Researcher: A valine sits in a loop beside a cluster of basic side chains on our target, the transcriptional regulator MraZ from Slackia. The design facing it is a 92-residue helical minibinder.

The target sequence is: MTALFGEYRHKVDAKGRLTLPSPFRKALTEETQLVVVPSTKNEFLSVYTAEGFETWVDALFEKRGGFNPSDRMHVLARTKLNASAVSSSMDSVGRINLASKQRELAGLDKDVVLIGNTDHFEIWDAKRWDEFQSSIDLDALLFS

The starting binder is: SQRALAERQGRLSAEAQRHVARNDFEAALPVQSEMADIAMLLDNKELPELLGDLNDLLFEADSNPGRVPAVKPQIAEVFERIGRGIREVLAQ

Here is the predicted structure of the unmutated complex.
């Protein structure tokens, strides 16, 4: 899959569908299974391919020495992550459906911002994104 | 039926074009969404992509008033191609 970058402002329609910007539409096919999952603090929705979601989950446990099926906290965490995930796909117009419960959890209204994040993208409420971005000093975070 | 869907698509296209003529891009977006739903049902493989392109252009014009003179001719071109697709379905 082509890497995804950039910030794109858009609107969720009355039926909860979001038309992907052209670069994202071209990176996907209608057969690509997508997985929509809320961020851990419910600040945005992440959209992965099914393979990308699995890789991301594995990477979370790699920081802790890999997934340990004998560790109850590992098992419960994986269960919660998978239970929060909703399958989706892109239609022939280039739209994806966002489940109403996930939109509520992430606080999404009509106006959203899509952020390309290399192997997935994020969907933020536009007002929250503007507040988040205004509060972040990248230089202080990475180079201080 | 294909004919009934194509006729409805034509009426929606005319409605969306009236909104665009008034620079009311916000009003055109819901009409485009309904056109997109119909495009997925029509026997013409080009229409769905055209509706995605229309969405991009309408949203760009709605969000960027200074871009409207550059975007409106592109919107007109997409409506022309949509019209051709509708006529192809009606000719079947």
């Amino acid at each position: 899959m082509t890497a995804l970058f950039g910030e794109y402002r858009h609107k969720v329609d009355a039926k909860g569908r979001l038309t992907l910007p052209s670069p994202f539409r071209k990176a996907l096919t209608e057969e690509t299974q997508l997985v929509v999952v809320p961020s851990t603090k419910n600040e945005f929705l992440s959209v992965y391919t099914a393979e990308g979601f699995e890789t991301w989950v594995d990477a979370l446990f790699e920081k802790r020495g890999g997934f340990n099926p004998s560790d109850r906290m590992h098992v419960l965490a994986r269960t919660k992550l998978n239970a929060s995930a909703v399958s989706s796909s892109m239609d022939s117009v280039g739209r994806i459906n966002l489940a109403s419960k996930q939109r509520e959890l992430a606080g999404l209204d009509k106006d959203v911002v899509l952020i390309g994040n290399t192997d997935h993208f994020e969907i933020w409420d536009a007002k929250r994104w503007d507040e988040f971005q205004s509060s972040i000093d990248l230089d202080a975070l990475l180079f201080s | 039926s294909q004919r009934a869907l194509a006729e409805r698509q034509g009426r929606l296209s005319a409605e969306a074009q009236r909104h665009v003529a008034r620079n009311d891009f916000e009003a055109a977006l819901p009409v485009q969404s309904e056109m997109a739903d119909i495009a997925m049902l029509l026997d013409n493989k080009e229409l769905p992509e055209l509706l995605g392109d229309l969405n991009d252009l309408l949203f760009e014009a709605d969000s960027n008033p200074g871009r409207v003179p550059a975007v409106k001719p592109q919107i007109a071109e997409v409506f022309e191609r949509i019209g051709r697709g509708i006529r192809e379905v009606l000719a079947q």

Modeller: Every structure and binding verdict here is a prediction from a modelled interface, not a measurement. That valine is the target's Val93, and the binder's second and third helices both rest against it. Each candidate edits the incumbent, meaning the best binder so far.

Researcher: Do Met40 to Leu and Glu49 to Leu hurt or help binding?

Modeller: They help in the prediction, and both carry forward. In helix 2, Met40 lies against target Asp91 and Val93; leucine keeps those contacts and adds Ser92. Position 49, in helix 3, only grazes Ser92 either way. A branched side chain at 40 may fit this loop better, but the edits share the credit.

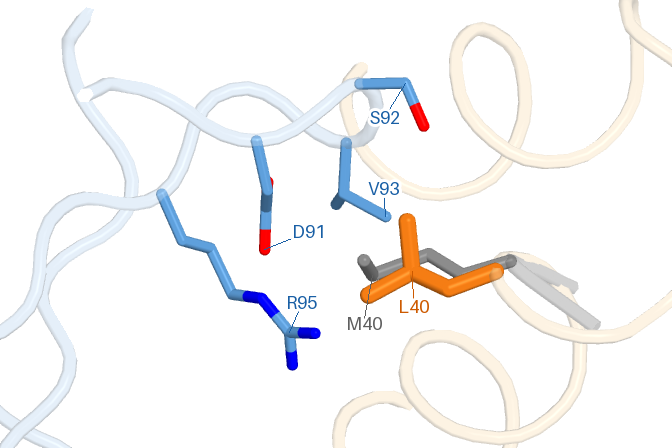
Met40 to Leu, with the old side chain gray, the new one orange, and target Asp91, Ser92, Val93 and Arg95 blue. These views use one predicted model apiece and draw its polar contacts as dashes; the text follows the consensus of the predictions, so the two can differ.

Researcher: After Ala36 to Asp and Pro48 to Met, how well does it bind?

Modeller: Far less well, the model predicts. Both positions still meet target Val93, and 48 keeps Ser92, but the binder shifts, parting Leu40 from target Asp91 and Phe59 from target Arg9. A charge against valine could be responsible, as could the longer methionine.

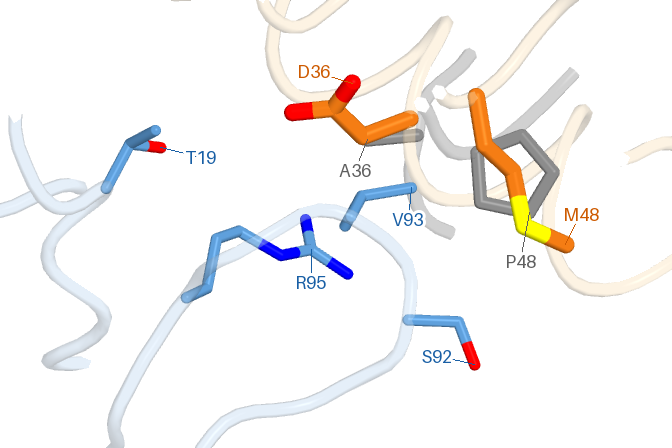
Pro48 to Met and Ala36 to Asp, with target Thr19, Ser92, Val93 and Arg95.

Researcher: Is the candidate with Leu29 to Trp, Ala36 to Tyr and Asp37 to Glu an improvement or a regression?

Modeller: A large predicted regression. In the incumbent, Leu29 brushes target Lys11, Ala36 sits against Val93, and Asp37 forms salt bridges with Lys15, Arg17 and Arg95. The candidate cannot be placed reliably on the target. Every edit adds bulk, so crowding is plausible.

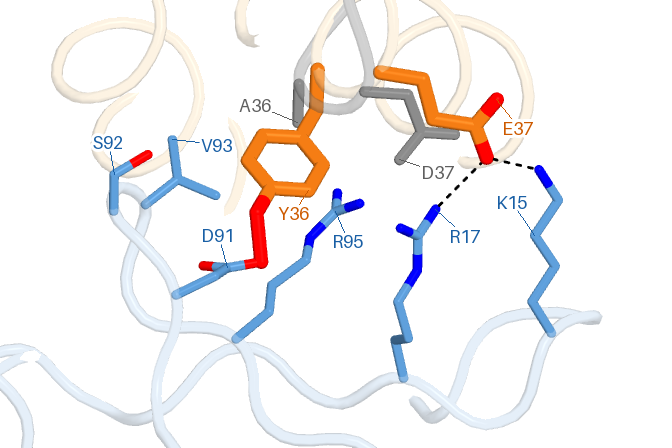
Asp37 to Glu and Ala36 to Tyr, with target Lys15, Arg17, Val93 and Arg95.

Researcher: Could Asp37 to Lys and Leu40 to His give a tighter hold?

Modeller: No, a far looser hold is expected, with no trustworthy bound arrangement. Lysine puts a positive charge where aspartate pairs with the target's basic cluster, which suggests repulsion. Histidine also replaces a nonpolar partner of target Val93 with a polar ring.

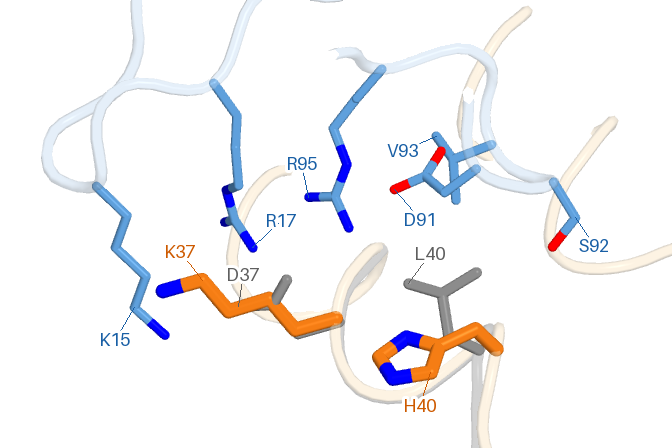
Leu40 to His and Asp37 to Lys, overlaid on the incumbent's pose, with target Lys15, Arg17, Val93 and Arg95.

Researcher: What is the effect of Leu40 to Arg, Pro48 to Ile and Asp56 to Glu?

Modeller: Strongly negative, as computed. The edits disturb both Leu40 and Pro48 at the target's Val93 loop and lengthen an acid paired with target Arg25. The new contacts are too uncertain to show which matters most.

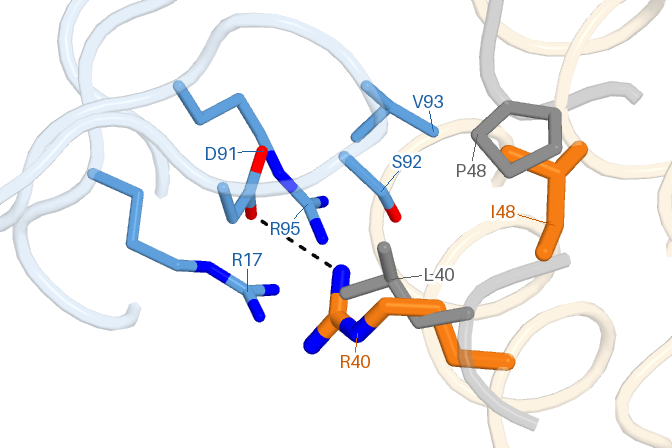
Leu40 to Arg and Pro48 to Ile, with target Asp91, Ser92, Val93 and Arg95.

Researcher: Do Pro30 to Ala, Glu34 to Asp and Asn64 to Asp help or hurt?

Modeller: They are predicted to help, and all join the incumbent. None of the old residues steadily touches the target, and of the new ones only Asp34 skims its Lys15. Elsewhere, binder Asp62 gains a salt bridge with target Lys11. Removing proline may steady helix 2, and extra negative charge may suit this basic surface, but the direct contacts explain little.

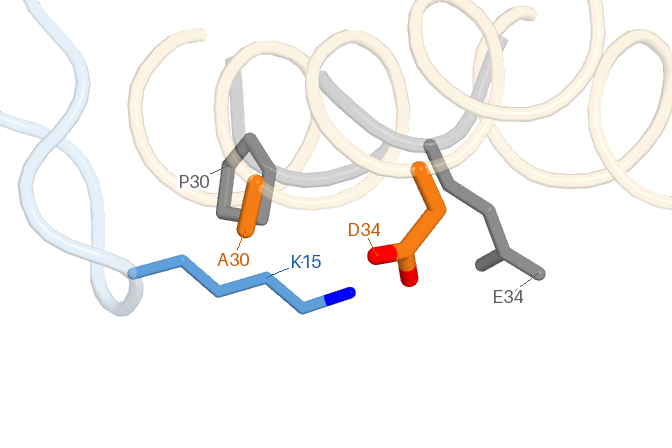
Glu34 to Asp and Pro30 to Ala, with target Lys15.

Researcher: How well does it bind after Leu40 to His and Pro48 to Leu?

Modeller: Much less well by prediction, and its position on the target is unresolved. The incumbent's Leu40 meets target Asp91 and Val93, while Pro48 meets Ser92 and Val93. A polar ring and a bulkier neighbour may spoil that fit.

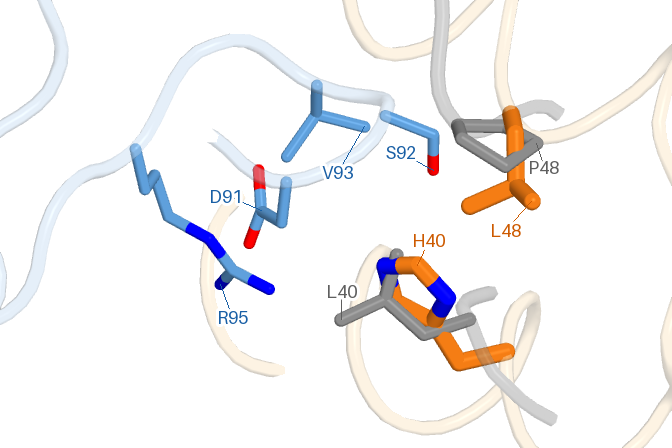
Leu40 to His and Pro48 to Leu, with target Asp91, Ser92 and Val93.

Researcher: Are Glu26 to Ala, Gln32 to Asp and Phe59 to Tyr a step forward or back?

Modeller: A long step back in the model. Ala26 gives up glutamate's salt bridge with target Lys110, and Asp32 loses a faint touch on Val93. Tyr59 keeps phenylalanine's contacts with target Arg9, His10 and Lys11 and adds a hydrogen bond to the His10 backbone. That bond does not rescue the set, perhaps because the lost charge pair matters more.

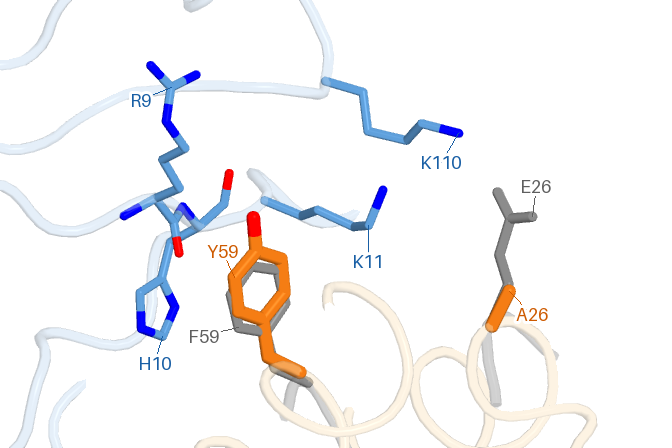
Phe59 to Tyr and Glu26 to Ala, with target Arg9, His10, Lys11 and Lys110.

Researcher: Could Phe59 to Leu alone tighten the hold?

Modeller: No, the predicted hold stays similar, so the incumbent stands. Leucine keeps target His10 but lets go of Arg9 and Lys11, while binder Leu29 settles against Lys11. The aromatic ring appears dispensable.

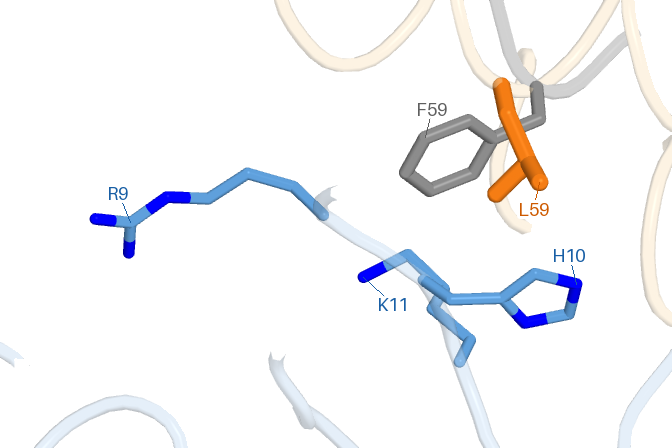
Phe59 to Leu, with target Arg9, His10 and Lys11.

Researcher: What effect do Asp37 to Arg, Leu40 to Arg and Asn55 to His have?

Modeller: A sharply negative one in the prediction, which finds no dependable placement. Arginines replace the acid facing the target's basic cluster and the leucine against its Val93, so repulsion is a reasonable guess. Any part played by His55 in helix 3 cannot be separated out.

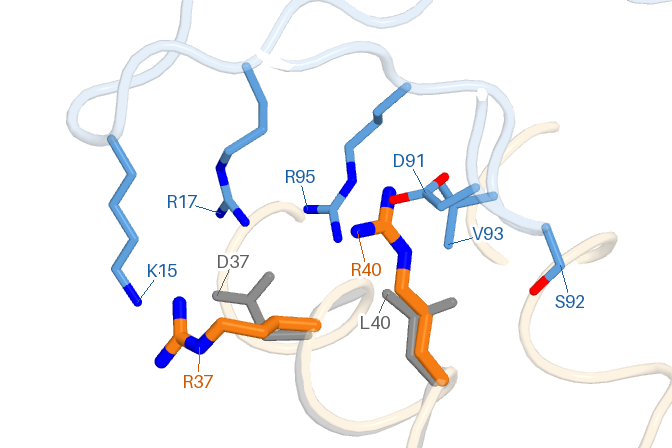
Leu40 to Arg and Asp37 to Arg, overlaid on the incumbent's pose, with target Lys15, Arg17, Val93 and Arg95.

Researcher: Does Phe59 to Ser hurt or help?

Modeller: It helps predicted binding greatly, and this candidate becomes the incumbent. Of the ring's partners, serine keeps only target His10. However, binder Glu26 and Leu29 now lie against target Lys11, and the backbone of binder Gly52 hydrogen-bonds to target Arg25. A small polar residue may let both helices settle in a way that phenylalanine and leucine do not.

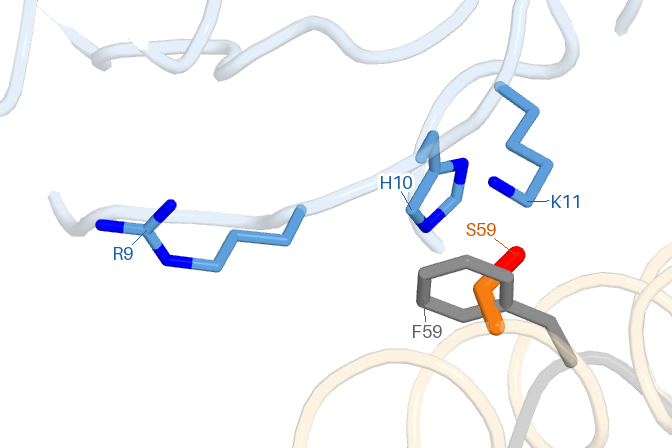
Phe59 to Ser, with target Arg9, His10 and Lys11.

Researcher: After Glu26 to Asp, how well does it bind?

Modeller: About as well as before, the model suggests, so Glu26 stays. Both acids touch target Lys11 and pair with Lys110. Aspartate adds a salt bridge to Lys11, and binder Asn55 gains a hydrogen bond to target Thr19, yet these extra contacts bring no clear benefit.

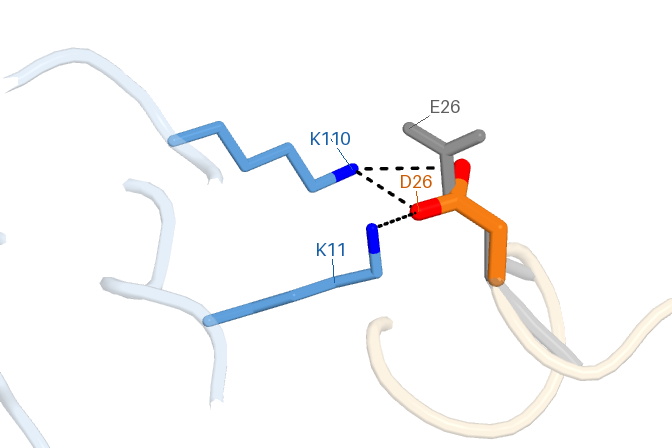
Glu26 to Asp, with target Lys11 and Lys110.

Researcher: Is Leu51 to Val with Asp53 to Leu and Asn55 to Ser an improvement or a regression?

Modeller: A large computed regression. Position 51 still grazes target Val93 and 55 still meets Thr19, but Leu53 cannot keep aspartate's salt bridge with Arg25. Hydrogen bonds from binder Gly52 to target Arg25 and binder Asp56 to target Ser22 also vanish. Losing that network probably outweighs a new contact between binder Ala36 and target Arg95.

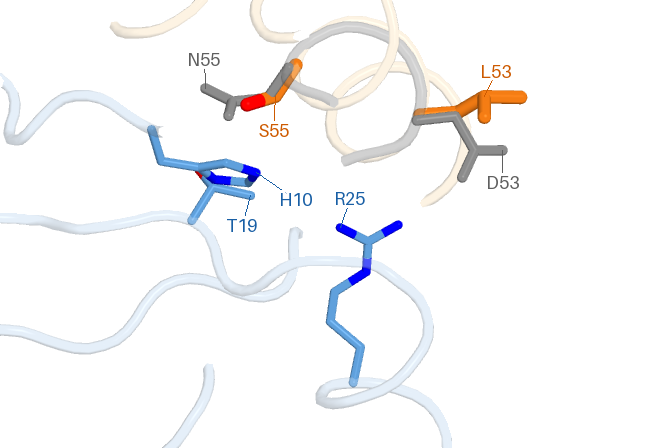
Asn55 to Ser and Asp53 to Leu, with target His10, Thr19 and Arg25.

Researcher: Could Leu51 to Met and Arg87 to Glu give a firmer hold?

Modeller: No, the expected hold is similar, and neither edit is kept. Methionine rests against target Val93, which leucine hardly reaches, while position 87 in helix 4 makes no lasting contact either way. Covering more of the valine brings no evident gain here.

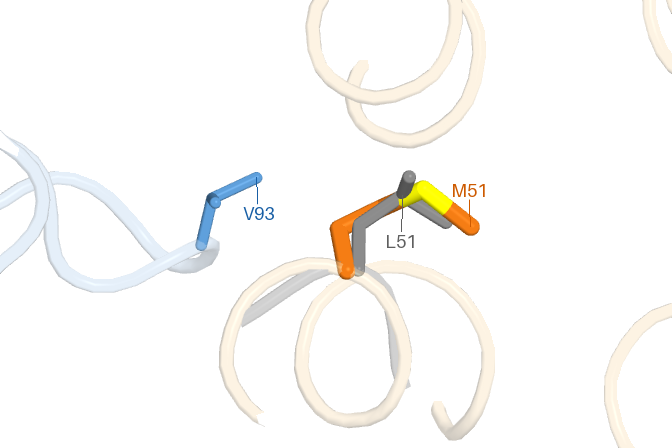
Leu51 to Met, with target Val93.

Researcher: What is the effect of Asp37 to Glu and Asp56 to Leu?

Modeller: Heavily negative, as modelled. Glu37 keeps the salt bridges to target Arg17 and Arg95 but loses Lys15. Leu56 trades a salt bridge with target Arg25 and a hydrogen bond to the Ser22 backbone for contact with His10, Thr19 and Pro21. Binder Ser33 and Gly52 also lose hydrogen bonds to target Asp13 and Arg25, respectively. Nonpolar contact seems a poor substitute for these polar links.

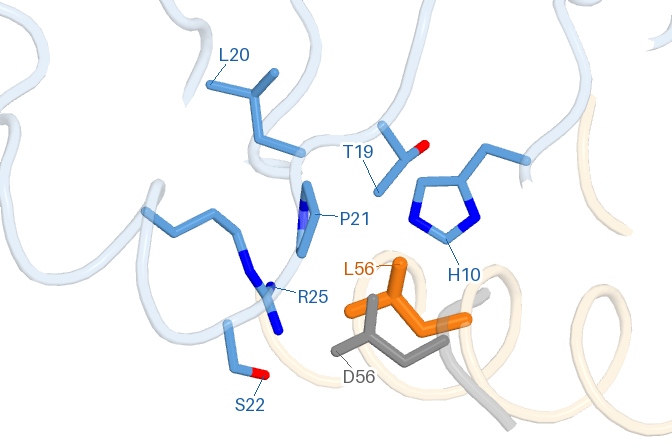
Asp56 to Leu, with target His10, Thr19, Pro21, Ser22 and Arg25.

Researcher: Do Leu29 to Glu, Ala36 to Ser and Asp37 to Glu help or hurt?

Modeller: They hurt predicted binding badly. Positions 29 and 36 still touch target Lys11 and Val93, but Glu37 again misses Lys15. Binder Ser33 loses its hydrogen bond to target Arg17, while Glu26 and Ser59 come away from target Lys11 and His10. Glutamate may be too long for the cluster, though it never appears as a lone edit.

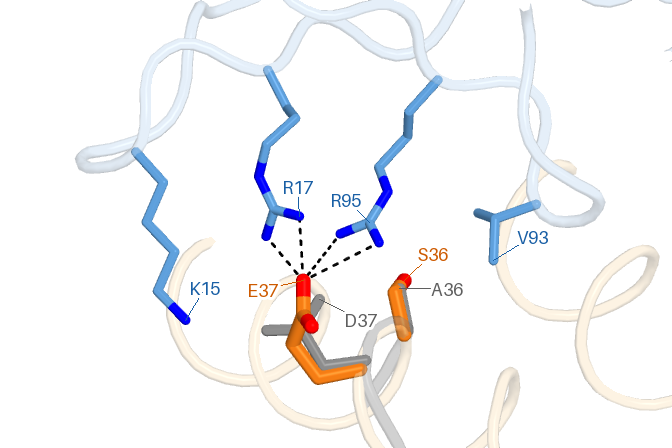
Asp37 to Glu and Ala36 to Ser, with target Lys15, Arg17, Val93 and Arg95.

Researcher: How well does it bind after Asp37 to Trp?

Modeller: Far less well, by prediction, with no credible bound arrangement. Here the loss belongs to position 37 alone. A large neutral ring cannot replace the salt bridges to target Lys15, Arg17 and Arg95, and it may crowd those residues too.

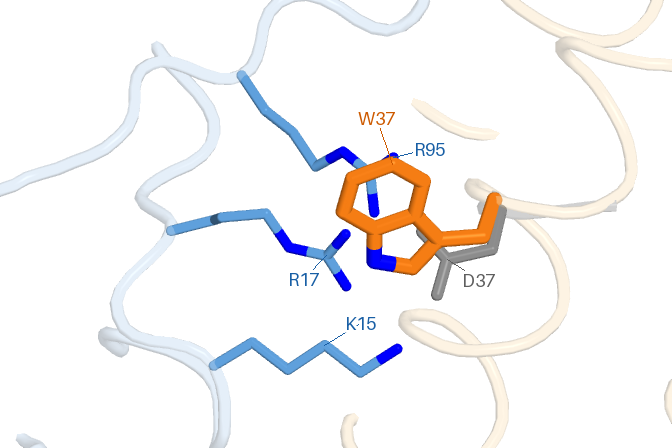
Asp37 to Trp, overlaid on the incumbent's pose, with target Lys15, Arg17 and Arg95.

Researcher: Which design comes out best overall?

Modeller: The one carrying Pro30 to Ala, Glu34 to Asp, Met40 to Leu, Glu49 to Leu, Phe59 to Ser and Asn64 to Asp. It is predicted to bind far better than the start, and its interface is modelled with confidence.

Its sequence is: SQRALAERQGRLSAEAQRHVARNDFEAALAVQSDMADIALLLDNKELPLLLGDLNDLLSEADSDPGRVPAVKPQIAEVFERIGRGIREVLAQ

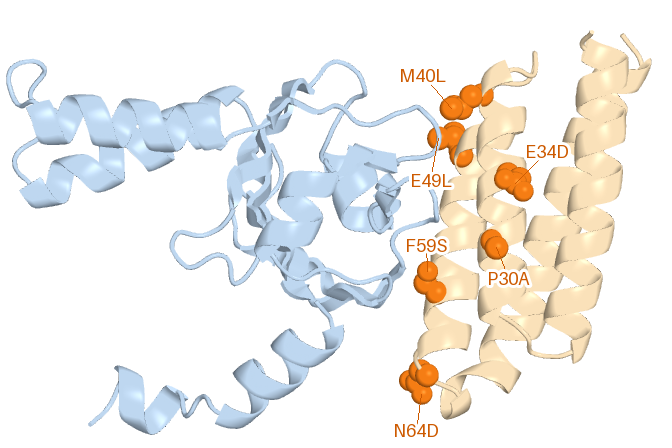
The whole final complex, with the target pale blue, the binder pale orange, and side chains that differ from the start as orange spheres.

Researcher: So what does this target want from a binder?

Modeller: The predictions favor acids facing its basic residues. The clearest case is binder Asp37 among target Lys15, Arg17 and Arg95, supported by Ser33 hydrogen-bonding to target Asp13 and Arg17. Binder Asp53 and Asp56 pair with target Arg25, Asp62 pairs with target Lys11, and either acid at 26 serves target Lys110.

Around target Val93 they favor modest nonpolar side chains: the binder's Ala36, Leu40 and Pro48. Beside target His10, they prefer a small serine at 59 to leucine or phenylalanine.

They argue against replacing Asp37, even with glutamate, against swapping the acids at 53 and 56 for leucine, and against adding charge or bulk at 36, 40 and 48. Apart from tryptophan at 37, those warnings rest on combined edits, so the share of each position remains uncertain.